A tyrosine on a helix of the target, flanked by loops rich in lysine and aspartate, was the landmark of this binding site. The target was a bacterial OmpA-like domain-containing protein, and the binder an 84-residue minibinder that met it with two helices.

The target sequence was: MIDRLTVRVNFDTDKAVIRKADTGELQKAIAFVKKYPGYDISIEGHTDNVGKDKYNQALSERRAAAVKKYLVENGAANADKIKPTGYGKTRPIADNKTAEGKFRNRRVEILILSE

The starting binder was: SNPYESYTERELEAIEREFERELKRIQERIGNVEDEYHRVKDSGKDPARAAALLFRIDILKDEYYRVDLRLSLVRKQLAVIRAA

The predicted pose of the binder on its target:
């Protein structure tokens, strides 16, 4: 991994649909990825701890795939360079006991990989 | 401002416990509907019901987050009182 961006695309609580309010964050993602042409890209989907593991795994996978689709459709990278992965609720970055922590955990991370 | 500023510590502790119980109840309901969603989705036989279950999960999570926000405000006010 040679670089990382955390994108605060706040999907509706249970959906993987990109909201208009998140287009600013996604423009940052496009600019970030364009700095690394030809590199492999990992997109990690994450949830907070509300709901069960199986549901959250699937939701996080859908979120990662939605961001991949957005990046490809906006010409940021080729689809074959991007691997979306969901981690469900297994990789929190903040305390799920608080409302703010849950909000921070509802995120997508974009990683630029070494060759 | 915090809508709980006029409450006593004892009142806030009671409200905190009630919200914690409510969050636990809602979390259980979410899990039950998520389990049903997977059963229906995995069968492939009733996409309309699967869609309705997704909508139900969305409503329940909205309710959860609303109560969770109120709980955070109660806890913030408790911290203010206890620090004074």
């Amino acid at each position: 991994m040679i670089d990382r961006l955390t994108v605060r695309v706040n999907f509706d609580t249970d959906k993987a649909v990109i909201r208009k309010a998140d287009t600013g964050e996604l423009q940052k993602a496009i600019a970030f990825v364009k700095k690394y042409p030809g590199y492999d890209i990992s997109i990690e989907g994450h949830t907070d701890n509300v709901g069960k593991d199986k549901y959250n795994q699937a939701l996080s996978e859908r979120r990662a795939a939605a961001v991949k689709k957005y990046l490809v459709e906006n010409g940021a990278a080729n689809a074959d360079k991007i691997k979306p992965t969901g981690y469900g609720k297994t990789r929190p970055i903040a305390d799920n006991k608080t409302a703010e922590g849950k909000f921070r955990n509802r995120r997508v991370e974009i990683l630029i990989l070494s060759e | 401002s915090n809508p709980y500023e006029s409450y006593t510590e004892r009142e806030l502790e009671a409200i905190e416990r009630e919200f914690e119980r409510e969050l636990k109840r809602i979390q259980e309901r979410i899990g039950n509907v998520e389990d049903e969603y997977h059963r229906v989705k995995d069968s492939g036989k009733d996409p309309a019901r699967a869609a309705a279950l997704l909508f139900r999960i969305d409503i329940l999570k909205d309710e959860y987050y609303r109560v969770d926000l109120r709980l955070s405000l109660v806890r913030k006010q408790l911290a203010v009182i206890r620090a004074a």

Every structure and every effect on binding came from computation, not experiment. Each substitution was made in the binder, on the best design so far, the current lead.

We began with Ser72→Asp, at a second-helix position with no steady hold on the target. Bearing this substitution, the binder was predicted to bind about as strongly as before, so the lead stood. Asp72 rested against the target's Thr98 and Ala99 and hydrogen-bonded to the Ala99 backbone. Losses elsewhere may have offset this: binder His38 lost a hydrogen bond to the backbone of target Tyr55, and binder Tyr65 slipped off target Thr13.

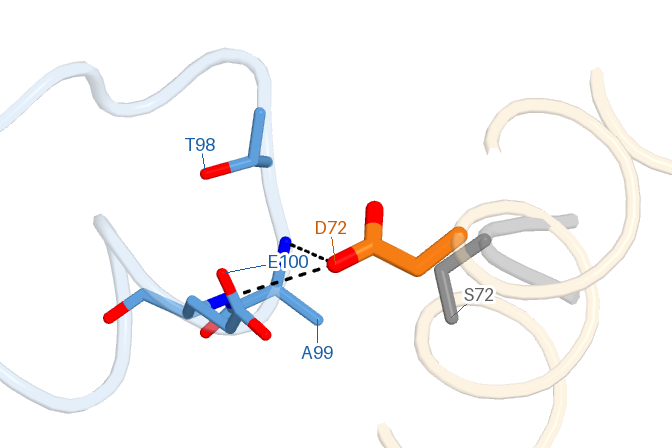
Ser72→Asp beside target Thr98, Ala99 and Glu100, with the old side chain gray, the new one orange and target residues blue. Dashes in these pictures mark polar contacts in a single prediction; the text counts only contacts that most of the models share.

Next came Gly31→Val, on the first helix, where glycine just grazed the target's Lys52. There was reason to expect much weaker binding. No reliable complex emerged, perhaps because a branched side chain crowded the target loop.

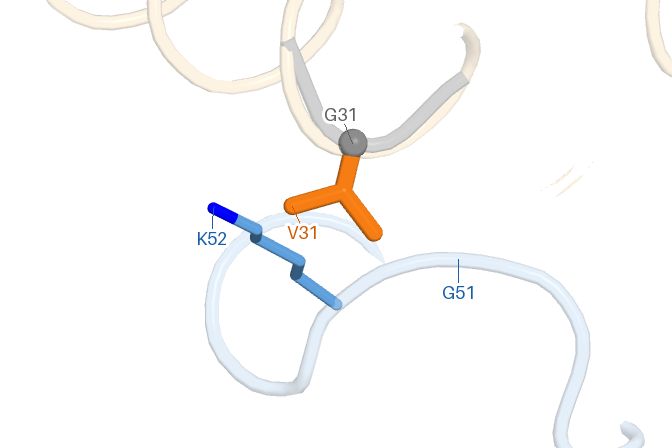
Gly31→Val, overlaid on the earlier pose, near target Gly51 and Lys52.

Asp62→Asn changed a second-helix residue that hydrogen-bonded to the target's Thr13. So, variant versus lead: the variant was predicted to bind tighter, and became the current lead. Asn62 made no lasting contact, so the contacts did not explain the gain, although shedding a negative charge may have helped.

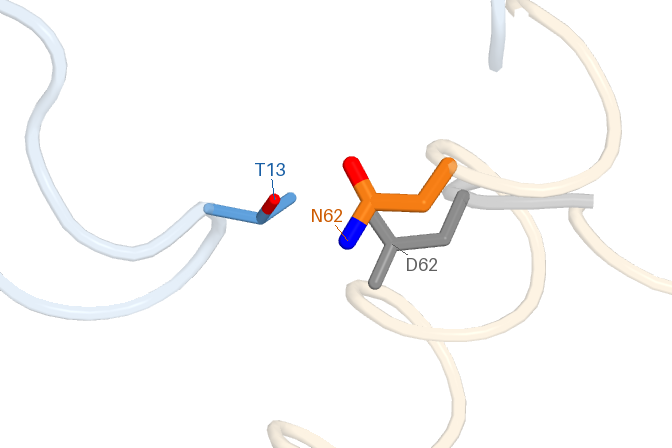
Asp62→Asn near target Thr13.

Then came Glu34→Asp/Leu54→Ala/Ile57→Leu. Glu34 lay against the target's Gly51 and Tyr55 and hydrogen-bonded to its Lys52 backbone; Leu54 touched target Asp14, and Ile57 both Asp14 and Tyr55. Bearing these substitutions, the binder was predicted to bind far less strongly. Its placement became uncertain. Shorter or reshaped side chains may have loosened the fit, but none could be singled out.

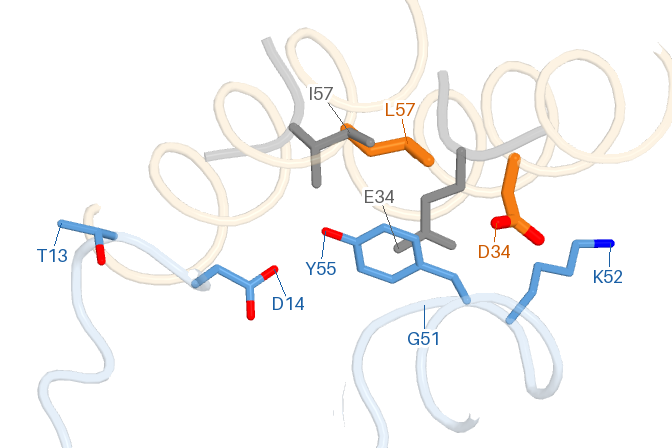
Glu34→Asp and Ile57→Leu among target Thr13, Asp14, Gly51, Lys52 and Tyr55.

Ile57→Phe altered only the isoleucine against the target's Asp14 and Tyr55. There was reason to expect far weaker binding. The model found no convincing arrangement, suggesting that a rigid ring fitted this space poorly.

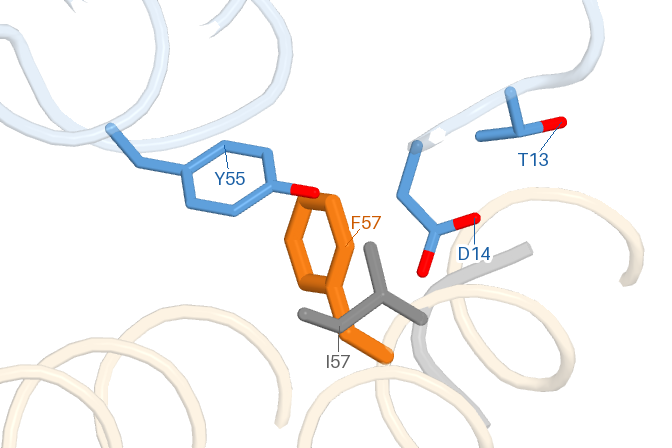
Ile57→Phe near target Thr13, Asp14 and Tyr55.

His38→Arg/Leu54→His/Tyr65→Trp followed. His38 leaned on the target's Lys54 and Tyr55, and Leu54 on its Asp14; Tyr65 hydrogen-bonded to target Asp48 and lay against Val50 and Arg106. Against the lead, the variant was computed to bind much more weakly, and had no dependable pose. Arginine may have repelled target Lys54, and tryptophan lacked the tyrosine hydroxyl, but the effects were inseparable.

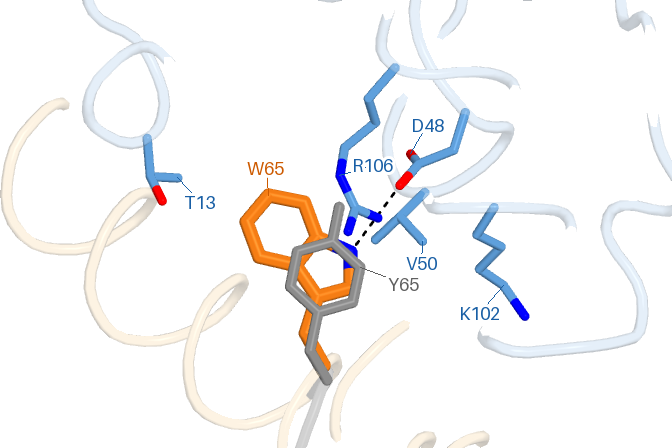
Tyr65→Trp among target Thr13, Asp48, Val50, Lys102 and Arg106.

In Tyr37→Leu/Ile57→Val/Asp68→Asn, the old Tyr37 and Ile57 both met the target's Tyr55, while Asp68 touched its Ala99 and formed a salt bridge with its Lys102. Bearing all three, the binder was predicted to hold far less strongly. No clear complex formed; thinner packing, the missing charge or both could have been responsible.

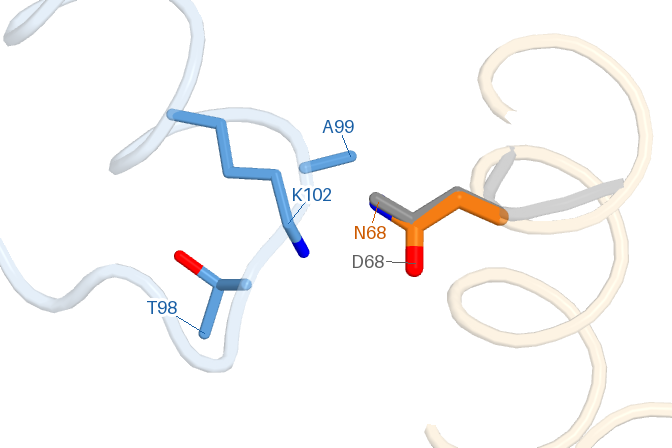
Asp68→Asn, overlaid on the earlier pose, near target Thr98, Ala99 and Lys102.

Leu54→Tyr/Lys61→Thr/Tyr64→Asn stayed within the second helix. Leu54 touched the target's Asp14, Lys61 its Thr13 and Val50, and Tyr64 its Val50 and Lys102. We had reason to expect a large loss of binding. The binder could not be placed reliably, possibly because two shorter, polar side chains left target Val50 uncovered, though no substitution was isolated.

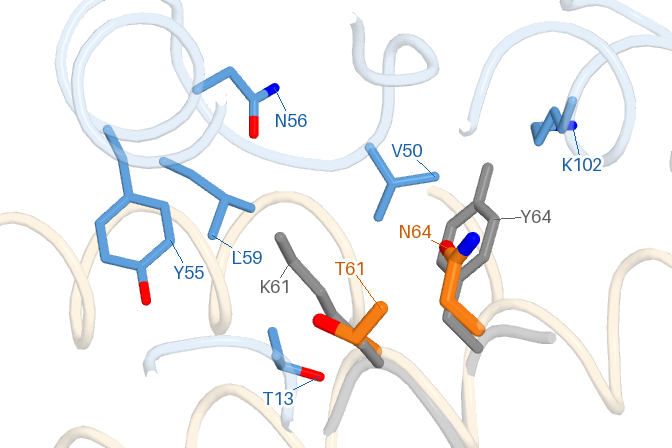
Lys61→Thr and Tyr64→Asn, overlaid on the earlier pose, around target Val50, Tyr55 and Lys102.

Glu34→Tyr replaced the side chain that sat against the target's Gly51 and Tyr55 and bonded to its Lys52 backbone. So, variant versus lead: the variant was predicted to bind far more weakly. Its pose was unresolved, and a ring probably could not reproduce that close polar fit.

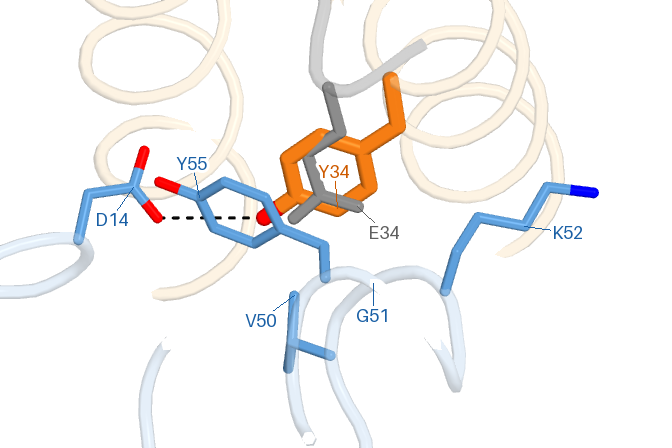
Glu34→Tyr near target Val50, Gly51, Lys52 and Tyr55.

The next design was Asp35→Trp/Lys61→Phe/Tyr65→His. Asp35 formed a salt bridge with the target's Lys52, Lys61 touched its Thr13 and Val50, and Tyr65 bonded to its Asp48. Bearing these, the binder was expected to bind much less strongly. No trustworthy structure resulted. Lost polar pairings and added bulk were both plausible causes.

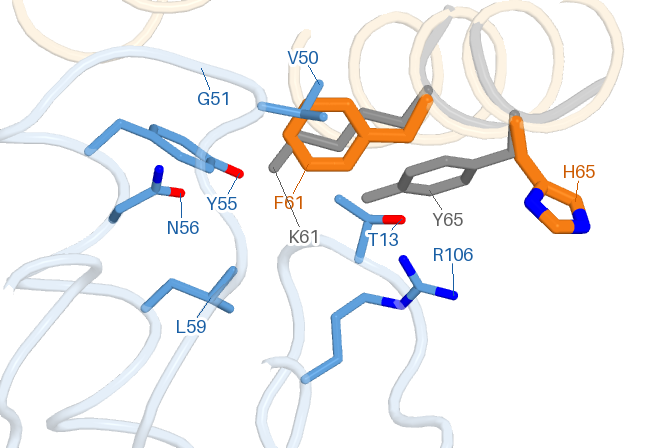
Lys61→Phe and Tyr65→His, overlaid on the earlier pose, near target Thr13, Val50, Tyr55 and Arg106.

Glu34→Trp returned to the glutamate beside the target's Gly51, Lys52 and Tyr55. There was reason to expect far weaker binding. As with tyrosine, no settled pose appeared, reinforcing the inference that this niche had little room for rings.

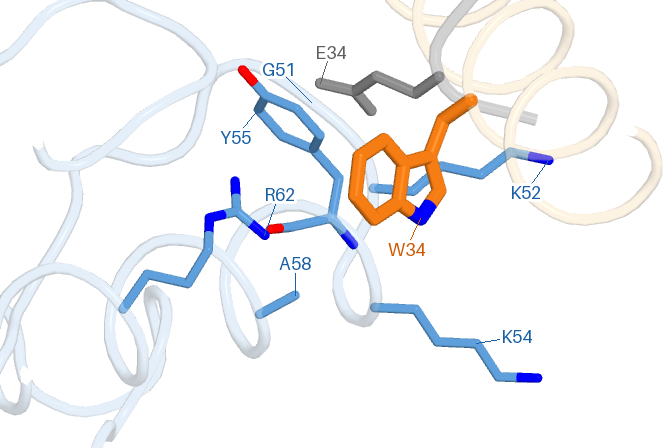
Glu34→Trp near target Gly51, Lys52, Lys54 and Tyr55.

Phe55→Tyr changed a second-helix residue with no regular target partner. Variant and lead were predicted to bind about the same, and the lead was kept. The added hydroxyl found no partner on the target either, which probably explained the tie.

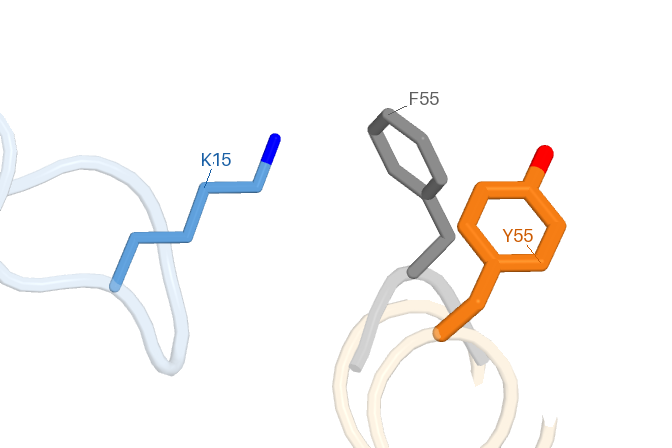
Binder Phe55→Tyr, shown with target Lys15.

Glu34→Gln swapped acid for amide at the position touching the target's Gly51, Tyr55 and Lys52 backbone. Bearing this substitution, the binder was predicted to bind more strongly, and it became the current lead. Gln34 kept those contacts. Binder Gln27 now reached target Val50, while binder Asp35 lost its packing against Lys52. Glutamine preserved the length that aspartate and the rings had changed, and its amide, able to donate as well as accept hydrogen bonds, may have suited the backbone better.

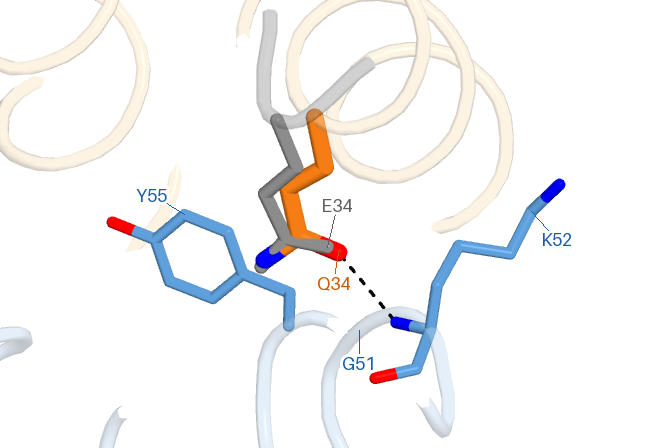
Glu34→Gln beside target Gly51, Lys52 and Tyr55.

Gly31→Tyr revisited the glycine that skimmed the target's Lys52. There was reason to expect weaker binding. Tyr31 did settle against target Gly51 and Lys52, and binder Asp35 and Ile57 regained target Lys52 and Asp14, respectively. But binder Gln27 lost target Val50 and a hydrogen bond to the Gly51 backbone. The added bulk seemingly displaced more useful contacts.

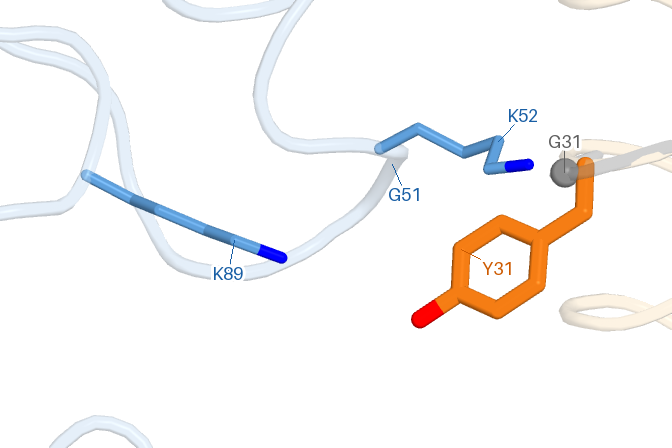
Gly31→Tyr near target Gly51, Lys52 and Lys89.

In Gly31→Lys/Asp42→Glu/Ser72→Asp, the old Gly31 and Ser72 only brushed the target's Lys52 and Ala99, respectively, while Asp42 formed a salt bridge with its Lys54. So, variant versus lead: predicted binding was far weaker, with no credible complex. Given the valine and tyrosine results, position 31 was a natural suspect, but an unproven one.

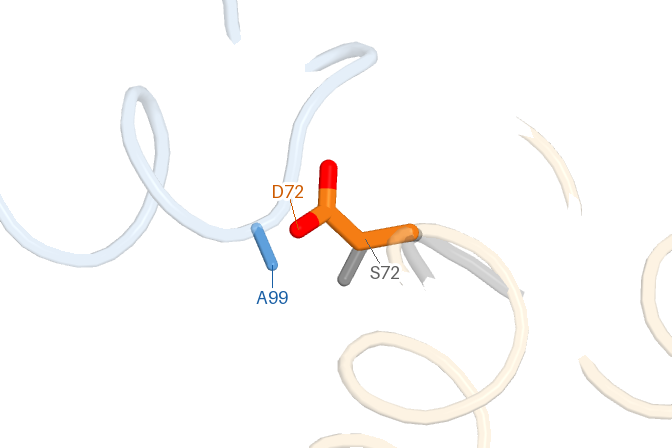
Ser72→Asp, overlaid on the earlier pose, near target Ala99.

Tyr65→Glu replaced the ring that lay among the target's Thr13, Val50 and Arg106 and hydrogen-bonded to its Asp48. Bearing it, the binder was predicted to bind far less strongly. Glu65 scarcely reached Thr13 and Arg106; binder Gln27 lost its bond to target Gly51, although Asp35 regained packing against target Lys52. Glutamate probably failed to fill the space and brought like charge toward Asp48.

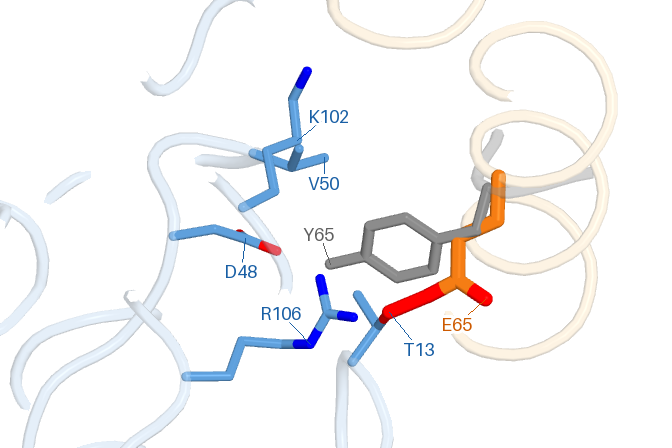
Tyr65→Glu among target Thr13, Asp48, Val50, Lys102 and Arg106.

His38→Phe/Asp58→Ser/Ser72→Asp spanned both helices. His38 rested on the target's Lys54 and Tyr55, Asp58 grazed its Thr13, Asp14 and Lys15, and Ser72 its Ala99. There was reason to expect stronger binding, and this design became the current lead. Phe38 kept the histidine's partners, while Ser58 stayed peripheral. Asp72 met target Thr98 and Ala99, bonding to the latter's backbone, and binder Leu69 also reached Ala99. Greasier packing and less charge near target Asp14 may have helped. Ser72→Asp alone had been neutral in an earlier lead, and no single substitution could take the credit.

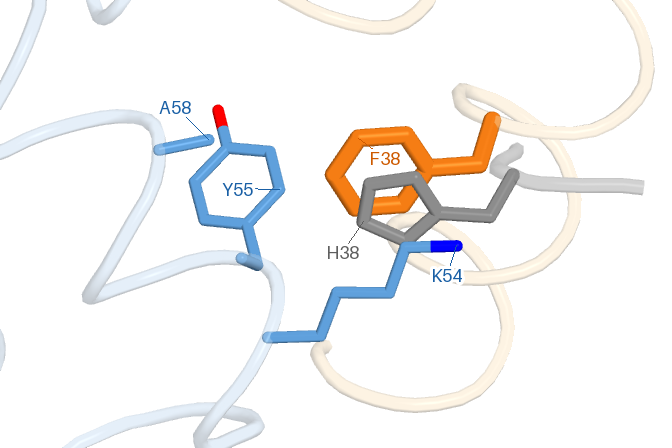
His38→Phe beside target Lys54, Tyr55 and Ala58.

Phe38→Leu changed the new ring against the target's Lys54 and Tyr55. So, variant versus lead: they were predicted to bind about equally, and phenylalanine stayed. Leu38 kept both partners, suggesting that aromaticity was dispensable here. Binder Asp35 gained packing against target Lys52, while Gln27 and Leu54 lost touch with target Val50 and Tyr55, respectively.

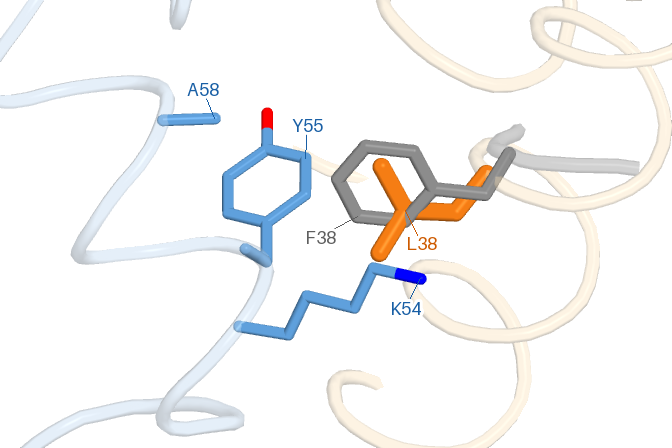
Phe38→Leu beside target Lys54, Tyr55 and Ala58.

The best design overall therefore carried Glu34→Gln/His38→Phe/Asp58→Ser/Asp62→Asn/Ser72→Asp. It had a confidently modelled interface and was predicted to bind far more strongly than the start.

Its sequence was: SNPYESYTERELEAIEREFERELKRIQERIGNVQDEYFRVKDSGKDPARAAALLFRISILKNEYYRVDLRLDLVRKQLAVIRAA

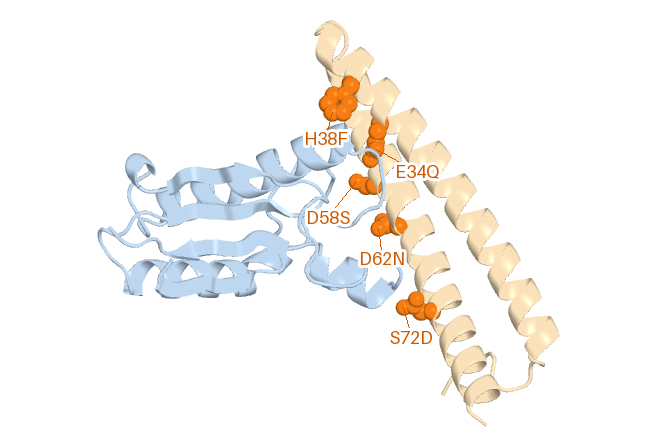
The final complex, with the target pale blue, the binder pale orange and side chains that differ from the start as orange spheres.

What did this target want? The predictions favored surrounding its Tyr55 with binder Tyr37, Leu54, Ile57 and a hydrophobic residue at 38, either phenylalanine or leucine. Along the target's Val50–Lys52 loop, they favored glutamine at 34 and glycine at 31, with Gln27 also bonding to the backbone. Tyr65 supplied both a ring against target Val50 and Arg106 and a hydrogen bond to Asp48, with binder Tyr64 helping to cover Val50.

The favored design also paired binder Asp35, Lys61 and Asp68 with target Lys52, Asp14 and Lys102, respectively, and set Leu69 and Asp72 against target Ala99, though these salt bridges were never tested singly. Neutral asparagine was preferred to aspartate at 62. The predictions argued against added bulk at 31, large rings at 34, phenylalanine at 57 and glutamate in place of Tyr65.